A proline lay at the centre of this binding site, in a loop of the target where several nonpolar side chains of a 73-residue minibinder gathered around its ring. The target was the UPF0284 protein Ple7327_0359 from Cyanophyceae. All structures and outcomes described here were predicted by computer, not measured.

Target sequence: MIQIYTEIERGQKWIEKYQKCRPVFACMLGFTATGLISGISAAGATPNDRKHTAIADAEFLINGSQFPPKYPLPPLTVGASPVFISRAVVETLNIPVYLFNAGLPYPPAVPFIDLGGIPANCLTSGKALPLETVRHLFAQGMKWGEKLATEVLDSYLILGECVVGGTTTALAILTGLGIEAAGKVNSSHPQCNHAQKWSVVREGLEKAGCSSRIDPFTLVAAVGDPMQIVVAGMAIAASRQVGVMLAGGTQMLAVYALMQAIIQHLDKPVNLEQIVVGTTRWVAEDPTGDTVGLAVAIANAPLLATQLSFANSSYPQLQAYERGYVKEGVGAGGCAIAAYLYQNWINERLVGAIEALIESYYKK

Starting binder: MSLFDQVRDLLEEQNIRVPGFENDEDIDEISFDDDDLPEDLSFESIKREGGYWQLRFRDPDTGEIYTLRFKIR

A model of the two together, with the target as the first chain:
């Protein structure tokens, strides 16, 4: 159920170390007005609906299908939200969930930890966040990473995200760090809008006057989003004591690169042997990008992916993942990896749990 | 100090926001596992059952779990 795509020996050691361990899942909720650009993301029916995508996913992650939502998930059209994967795992395996607000325009309708951030402006402005907010969020990430490590003990922390437009801010961070990422990033659509993402990124970096030697905090302030800097801090701090799985594709590869730049900039201690990137097969093998090539380019980031398959699902909206829709989000790949590591869930078991949630939520 | 006040202080100290947990008047059937809240509790998880919120906290020194349970009116 797990394939290792890069850093085979590091990945294998990490998998062996954390077999039969119950992880903790920390989900970082953020917002960037970049996600409101027409065509930039397939999430939400309208740009305005995209302001609610994260809080709808957060509410379902906590409540499941048992309660009427204040912010409902969108109707089933092309593809089901990846939160159904994450919820199926955390609910069934009783995985503790921490919900963090790194910078949302509206708070979720469920309890959450407030990190004191704000929504990011569109990265085309070159002024995504105030630098003082970026530094504050990094410190909060470090603080919570240390705290969560004491709760996780001899296990690992899954760091997930929910940020609409987050692959574009990821491209901006990777490009600003000097990594050749154009054309390699993922999207939630079978046809990736690389030219649009590149145009948006180029505009933002030019307006900010970013050079190839920009410090990582100034870069995030210029073109980043609040999730990126929190997760970077959390991963650095937690890795000193426990395992860390950066649960995502392109966005978490950008966090990995950002984390390394911060470590070098501040000379911070980190245990890189404790950190992996965990995603879905649809992201790792995305024919419209180059996820593996990107992982290699980022100082050989170790890339794992669940082999979860929806090919035999009775739901066309799950089969859509096989056709290149949705692919990842809300820590879905990492949660699927955890189901295998913790209790050896095979594909049919996981698909069955996901289908049951979809039926309960939409066919009431 | 009321249980509501103690819980509010715990939630504020941890920067935990609970929608609807604004005033004592808005909270029904509040309970916690201990009459005196331990220091340095770490938030663990959220669960919703039958109209109640259940927030679990861990004492990092002892590993003991404390459950806050309440209903929003």
């Amino acid at each position: 159920m797990i394939q290792i795509y890069t850093e085979i020996e590091r990945g294998q050691k990490w998998i062996e170390k954390y077999q039969k361990c119950r992880p903790v899942f920390a989900c970082m909720l953020g917002f960037t007005a970049t996600g409101l650009i027409s065509g930039i993301s397939a999430a939400g029916a309208t740009p305005n609906d995209r302001k609610h995508t994260a809080i709808a996913d957060a509410e379902f992650l906590i409540n499941g299908s048992q309660f009427p939502p204040k912010y409902p998930l969108p109707p089933l059209t092309v593809g089901a939200s990846p939160v159904f994967i994450s919820r199926a795992v955390v609910e069934t395996l009783n995985i503790p969930v921490y919900l963090f607000n790194a910078g949302l325009p509206y708070p979720p309708a469920v309890p959450f930890i407030d990190l004191g951030g704000i929504p990011a402006n569109c990265l085309t402005s070159g002024k995504a966040l105030p630098l003082e907010t970026v530094r504050h969020l990094f410190a909060q990430g470090m603080k919570w990473g240390e705290k969560l490590a004491t709760e996780v003990l001899d296990s690992y922390l899954i760091l997930g995200e929910c940020v609409v437009g987050g692959t574009t801010t990821a491209l901006a961070i990777l490009t600003g760090l000097g990594i050749e990422a154009a054309g390699k990033v993922n999207s939630s659509h079978p046809q990736c809008n690389h030219a649009q993402k590149w145009s948006v990124v180029r505009e933002g970096l030019e307006k900010a006057g970013c050079s190839s030697r920009i410090d990582p905090f100034t870069l995030v302030a210029a073109v980043g989003d609040p999730m990126q800097i929190v997760v970077a801090g959390m991963a650095i701090a937690a890795s000193r004591q426990v395992g860390v799985m950066l649960a995502g594709g392109t966005q978490m590869l950008a966090v990995y690169a950002l984390m390394q730049a911060i470590i070098q900039h501040l000379d911070k201690p980190v245990n890189l042997e404790q950190i992996v990137v965990g995603t879905t097969r649809w992201v790792a093998e995305d024919p419209t990008g180059d996820t593996v090539g990107l992982a290699v380019a980022i100082a050989n980031a170790p890339l794992l992916a669940t082999q979860l398959s929806f090919a035999n699902s009775s739901y066309p909206q799950l089969q859509a993942y096989e056709r290149g829709y949705v692919k990842e989000g809300v820590g879905a790949g990492g949660c699927a990896i955890a189901a295998y590591l913790y209790q050896n869930w095979i594909n049919e078991r996981l698909v069955g749990a996901i289908e049951a949630l979809i039926e309960s939520y939409y066919k009431k | 100090m009321s249980l509501f006040d103690q819980v509010r202080d715990l939630l504020e100290e941890q920067n935990i926001r609970v929608p609807g947990f604004e005033n004592d008047e808005d909270i029904d059937e509040i309970s916690f596992d201990d009459d005196d809240l331990p220091e340095d509790l770490s938030f663990e998880s959220i669960k919703r059952e039958g109209g109640y919120w259940q927030l679990r906290f861990r004492d990092p020194d002892t590993g003991e779990i404390y459950t806050l349970r309440f209903k929003i009116r």

That proline, the target's P111, was met by the binder's V18, I46 and W53. A binder loop ran alongside it, making backbone hydrogen bonds to the target's F112 and D114, while the binder's strands reached toward I62, F67, Y98 and E151. Each variant was compared with the working design, the best one up to that point.

## E44V in the first strand

The binder's E44, which only grazed the target's Y98, was changed to valine. The modelled interface improved. V44 made a backbone hydrogen bond to Y98 and packed against the target's E151. Valine favors strand geometry, and removing a negative charge near E151 probably relieved some repulsion. This variant became the working design.

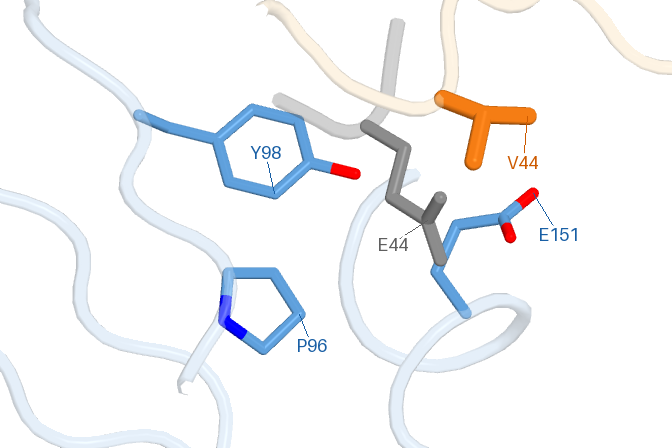
E44V is shown with the target's P96, Y98 and E151, with the old side chain gray, the new one orange and target residues blue. These views use one predicted model apiece and draw its polar contacts as dashes; a bond that most other predictions lack is treated as absent in the text.

## R48E in the first strand

In the working design, the binder's R48 hydrogen-bonded to the target's N63 and lay against F67. Changing it to glutamate brought a large predicted loss. E48 still touched F67 but lacked the bond to N63, and elsewhere the binder's F43 and W53 lost contact with the target's I113 and I62, respectively. A shorter, acidic side chain apparently could not replace arginine's reach and hydrogen-bond donors.

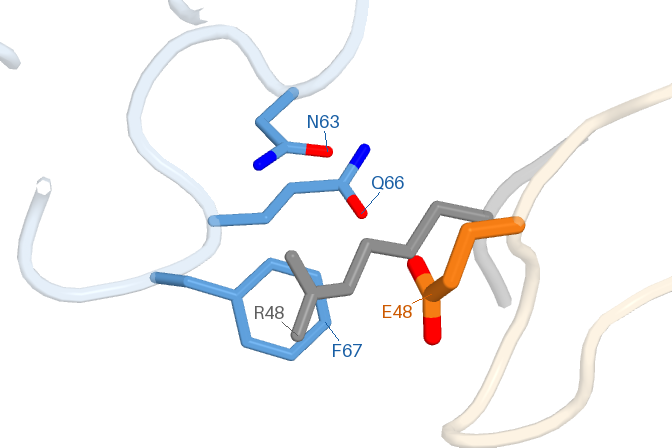
R48E is shown with the target's N63, Q66 and F67.

## R58Y in the second strand

The binder's R58, which formed a salt bridge with the target's E151, was changed to tyrosine. The variant ranked far worse. Y58 made no lasting contact with the target, which suggested that the position depended on a positive charge facing the glutamate.

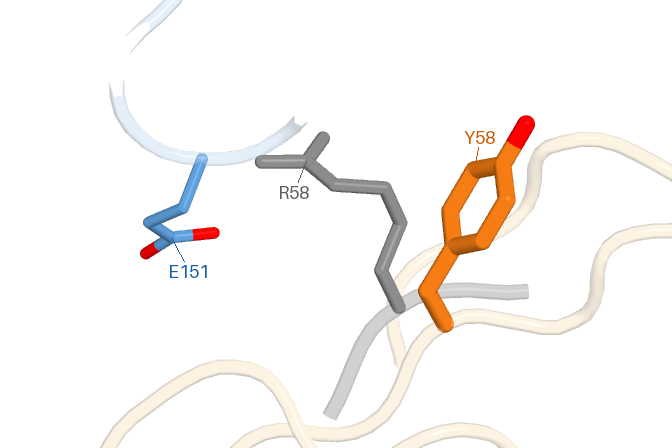
R58Y is shown with the target's E151.

## R17M in the loop

Methionine replaced the binder's R17, which made a backbone hydrogen bond with the target's F112, packed against F112 and D114, and formed a salt bridge with D114. Predicted affinity was essentially unchanged. M17 gave up the salt bridge but kept the backbone bond and the packing, so these probably mattered more here than charge did. The working design retained arginine.

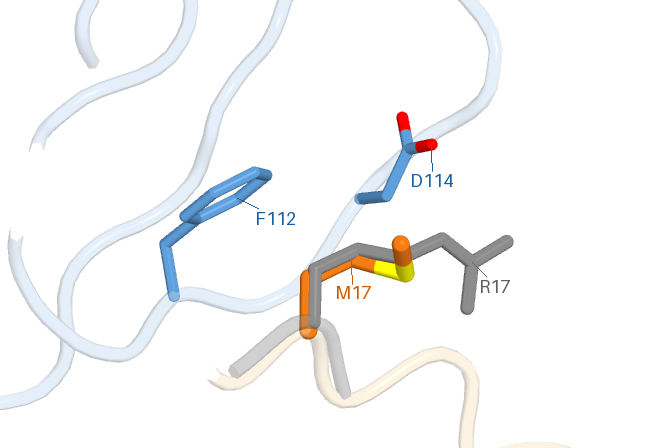
R17M is shown with the target's F112 and D114.

## R48Q in the first strand

The binder's R48, partner of the target's N63 and F67, was next changed to glutamine. The modelled interface deteriorated, though less than with glutamate. Q48 preserved both the hydrogen bond to N63 and the contact with F67. The bond may have limited the damage, while the remaining loss could reflect arginine's length or positive charge. The change was not kept.

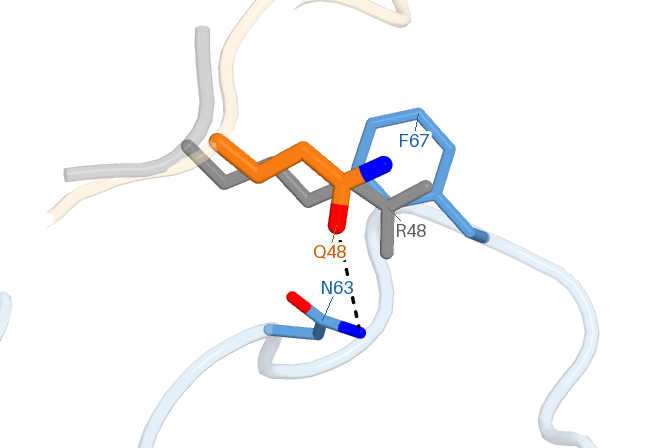
R48Q is shown with the target's N63 and F67.

## R58F in the second strand

Phenylalanine took the place of the binder's R58, the salt-bridge partner of the target's E151. This was predicted to destabilize the complex greatly. Like tyrosine, F58 found no stable contact on the target. With or without a hydroxyl, a neutral ring seemed a poor substitute for the ion pair.

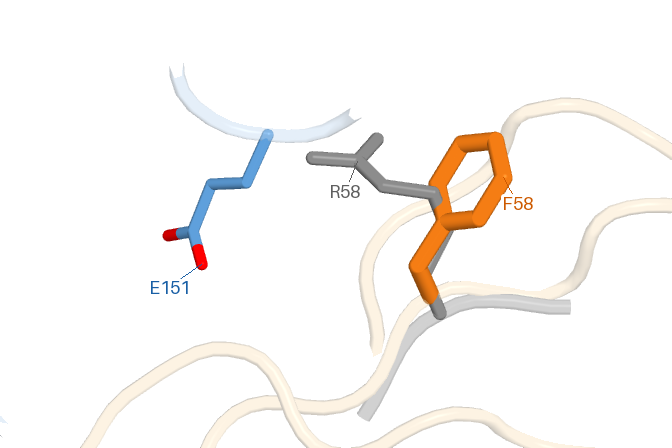
R58F is shown with the target's E151.

## R48Y in the first strand

This variant put tyrosine in place of the binder's R48, beside the target's N63 and F67. It was expected to reduce affinity sharply. Y48 rested against F67, but its hydroxyl did not take over the bond to N63, and the binder's V44 lost its packing on the target's E151. Aromatic contact apparently did not compensate for the missing polar interaction.

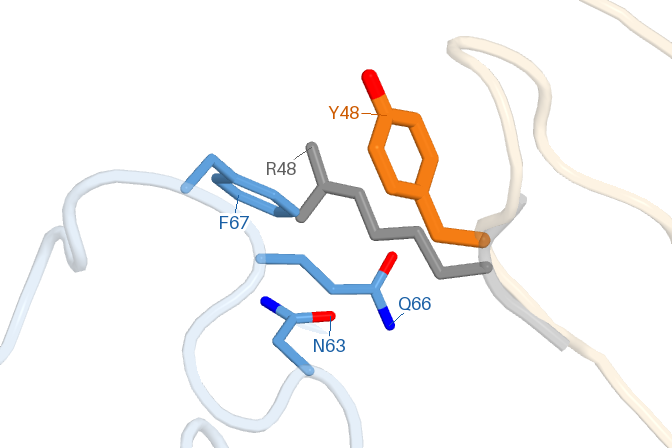
R48Y is shown with the target's N63, Q66 and F67.

## P19Y in the loop

The binder's P19, nestled against the target's A109 and V110, was changed to tyrosine. The result was a large predicted loss. The variant could not be placed reliably on the target, so no new contacts could be assigned. Proline is compact and restricts the backbone, and tyrosine may have crowded the site or loosened the binder's loop.

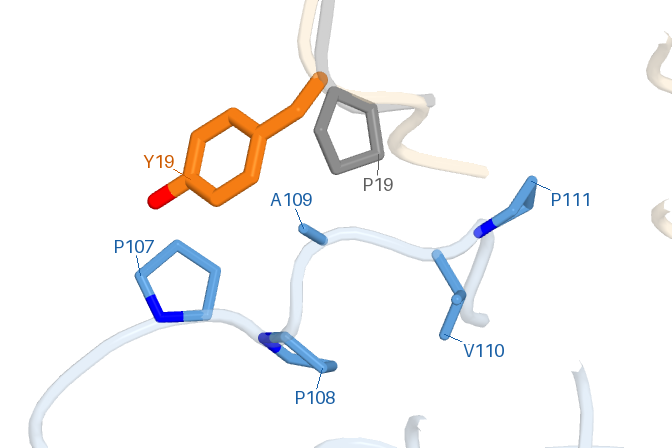
P19Y, laid onto the earlier design's pose, is shown with the target's P107, P108, A109, V110 and P111.

## R48F in the first strand

The binder's R48, with its bond to the target's N63 and its packing on F67, was changed to phenylalanine. The modelled interface deteriorated severely. F48 touched the target's Q66 as well as F67, but had no side-chain group to bond with N63. Every replacement lacking that bond fared worse than glutamine, which pointed to a need for a well-placed donor.

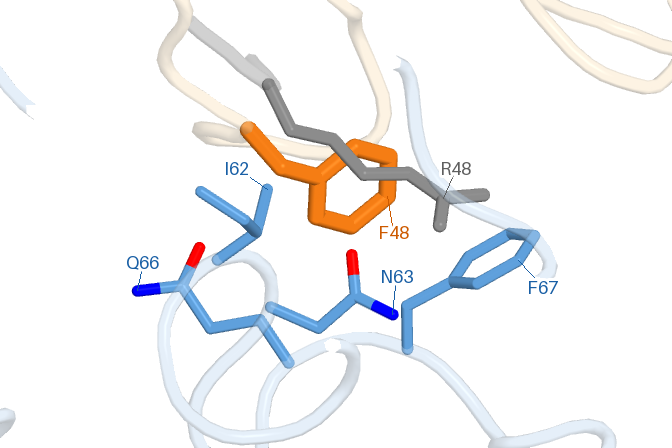
R48F is shown with the target's I62, N63, Q66 and F67.

## P19K in the loop

Lysine was substituted for the binder's P19, where it met the target's A109 and V110. The variant ranked far worse, and again its position on the target was uncertain. Since a flexible, charged side chain and an aromatic one both fared so poorly, the likeliest common cause was the loss of proline's small, rigid shape.

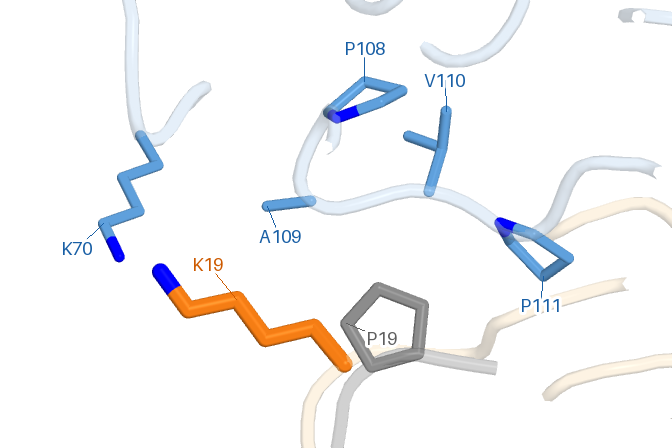
P19K, laid onto the earlier design's pose, is shown with the target's K70, P108, A109, V110 and P111.

## V44Y in the first strand

The binder's V44, bonded through its backbone to the target's Y98 and packed against E151, was changed to tyrosine. The change was expected to reduce affinity. Y44 kept both interactions, so the contacts did not explain the loss, although a compact side chain may simply have fitted better. Valine stayed.

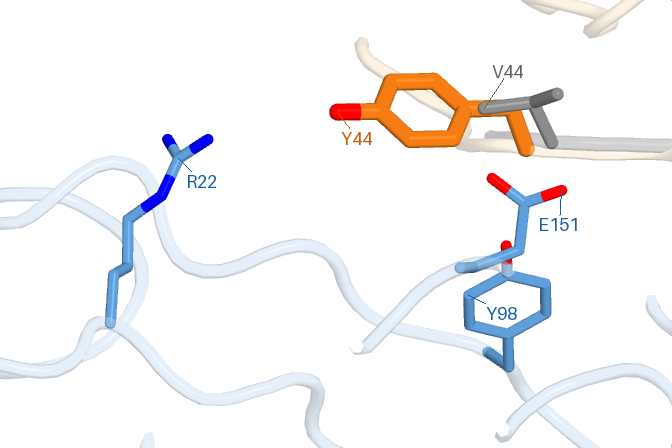
V44Y is shown with the target's R22, Y98 and E151.

## N15Q in the loop

The binder's N15, which made a backbone hydrogen bond with the target's D114, was lengthened to glutamine. This was predicted to stabilize the complex. Q15 kept that bond, added another to the D114 backbone, hydrogen-bonded to the target's Q140, K143 and W144, and packed against W144. The binder's F43 also gained a backbone bond to the target's Y98. The extra methylene probably carried the amide within reach of the target's helix. The change joined E44V in the working design.

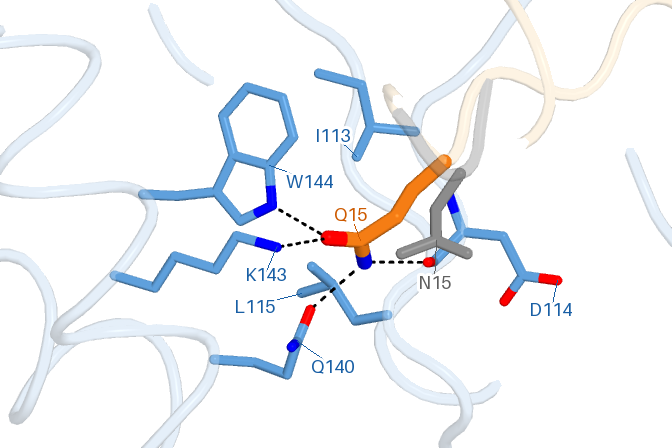
N15Q is shown with the target's I113, D114, L115, Q140, K143 and W144.

## F43I in the first strand

Isoleucine replaced the binder's F43, which packed on the target's Y98 and I113 and made a backbone bond to Y98. The change gave a predicted gain. I43 gave up those contacts and packed against the target's W144 instead. The contacts alone did not account for the gain, but a branched, strand-favoring side chain may have sat more comfortably here. This change was carried forward too.

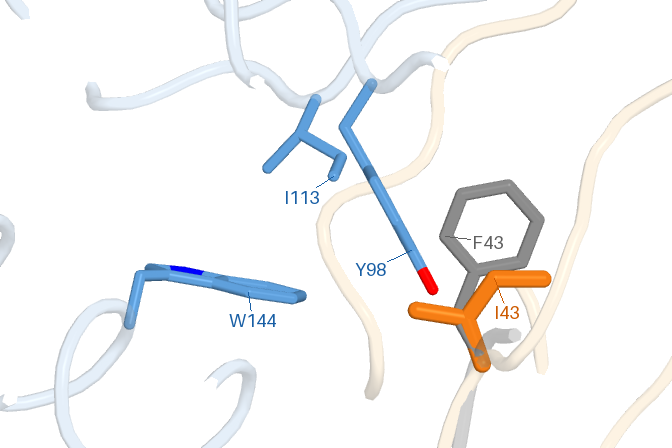
F43I is shown with the target's Y98, I113 and W144.

## Y52K in the second strand

The binder's Y52, which had no persistent contact with the target, was changed to lysine. The variant ranked about the same. K52 also stayed clear of the target, as might be expected for a position outside the interface, though the binder's V44 lost its contact with the target's E151. Tyrosine was retained.

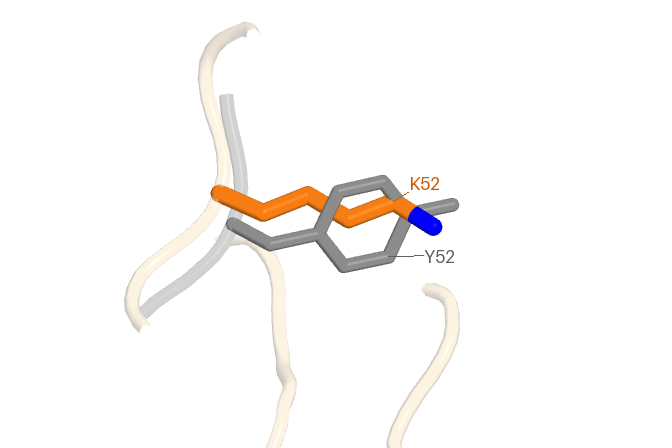
Y52K is shown with no target residue close enough to be drawn.

## The resulting design

The best design combined N15Q, F43I and E44V. It ranked far better than the starting binder, and its interface was predicted with confidence.

Final binder: MSLFDQVRDLLEEQQIRVPGFENDEDIDEISFDDDDLPEDLSIVSIKREGGYWQLRFRDPDTGEIYTLRFKIR

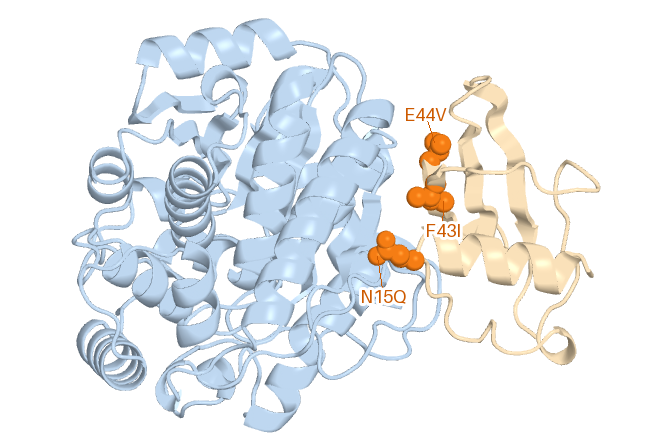
The whole final complex is shown with the target pale blue, the binder pale orange and the side chains that differ from the start as orange spheres.

## What the target asked of a binder

The predictions favored a binder loop paired through its backbone with the target's F112 and D114. Within that loop, they favored glutamine at 15 to reach Q140, K143 and W144, and proline at 19 against A109 through P111, while position 17 accepted either arginine or methionine. The binder's V18, I46 and W53 supplied nonpolar cover for the target's P111, though none was varied.

On the binder's strands, the predictions favored branched aliphatic side chains, with isoleucine at 43 against the target's W144 and valine at 44 beside Y98 and E151. Arginine was preferred at 58 for its salt bridge to E151, and at 48 against F67, although its bond to N63 did not appear in every model and was absent from the final one. The choices to avoid were aromatic rings at binder positions 19, 43, 44, 48 and 58, glutamate at 44 or 48, glutamine at 48, and lysine at 19.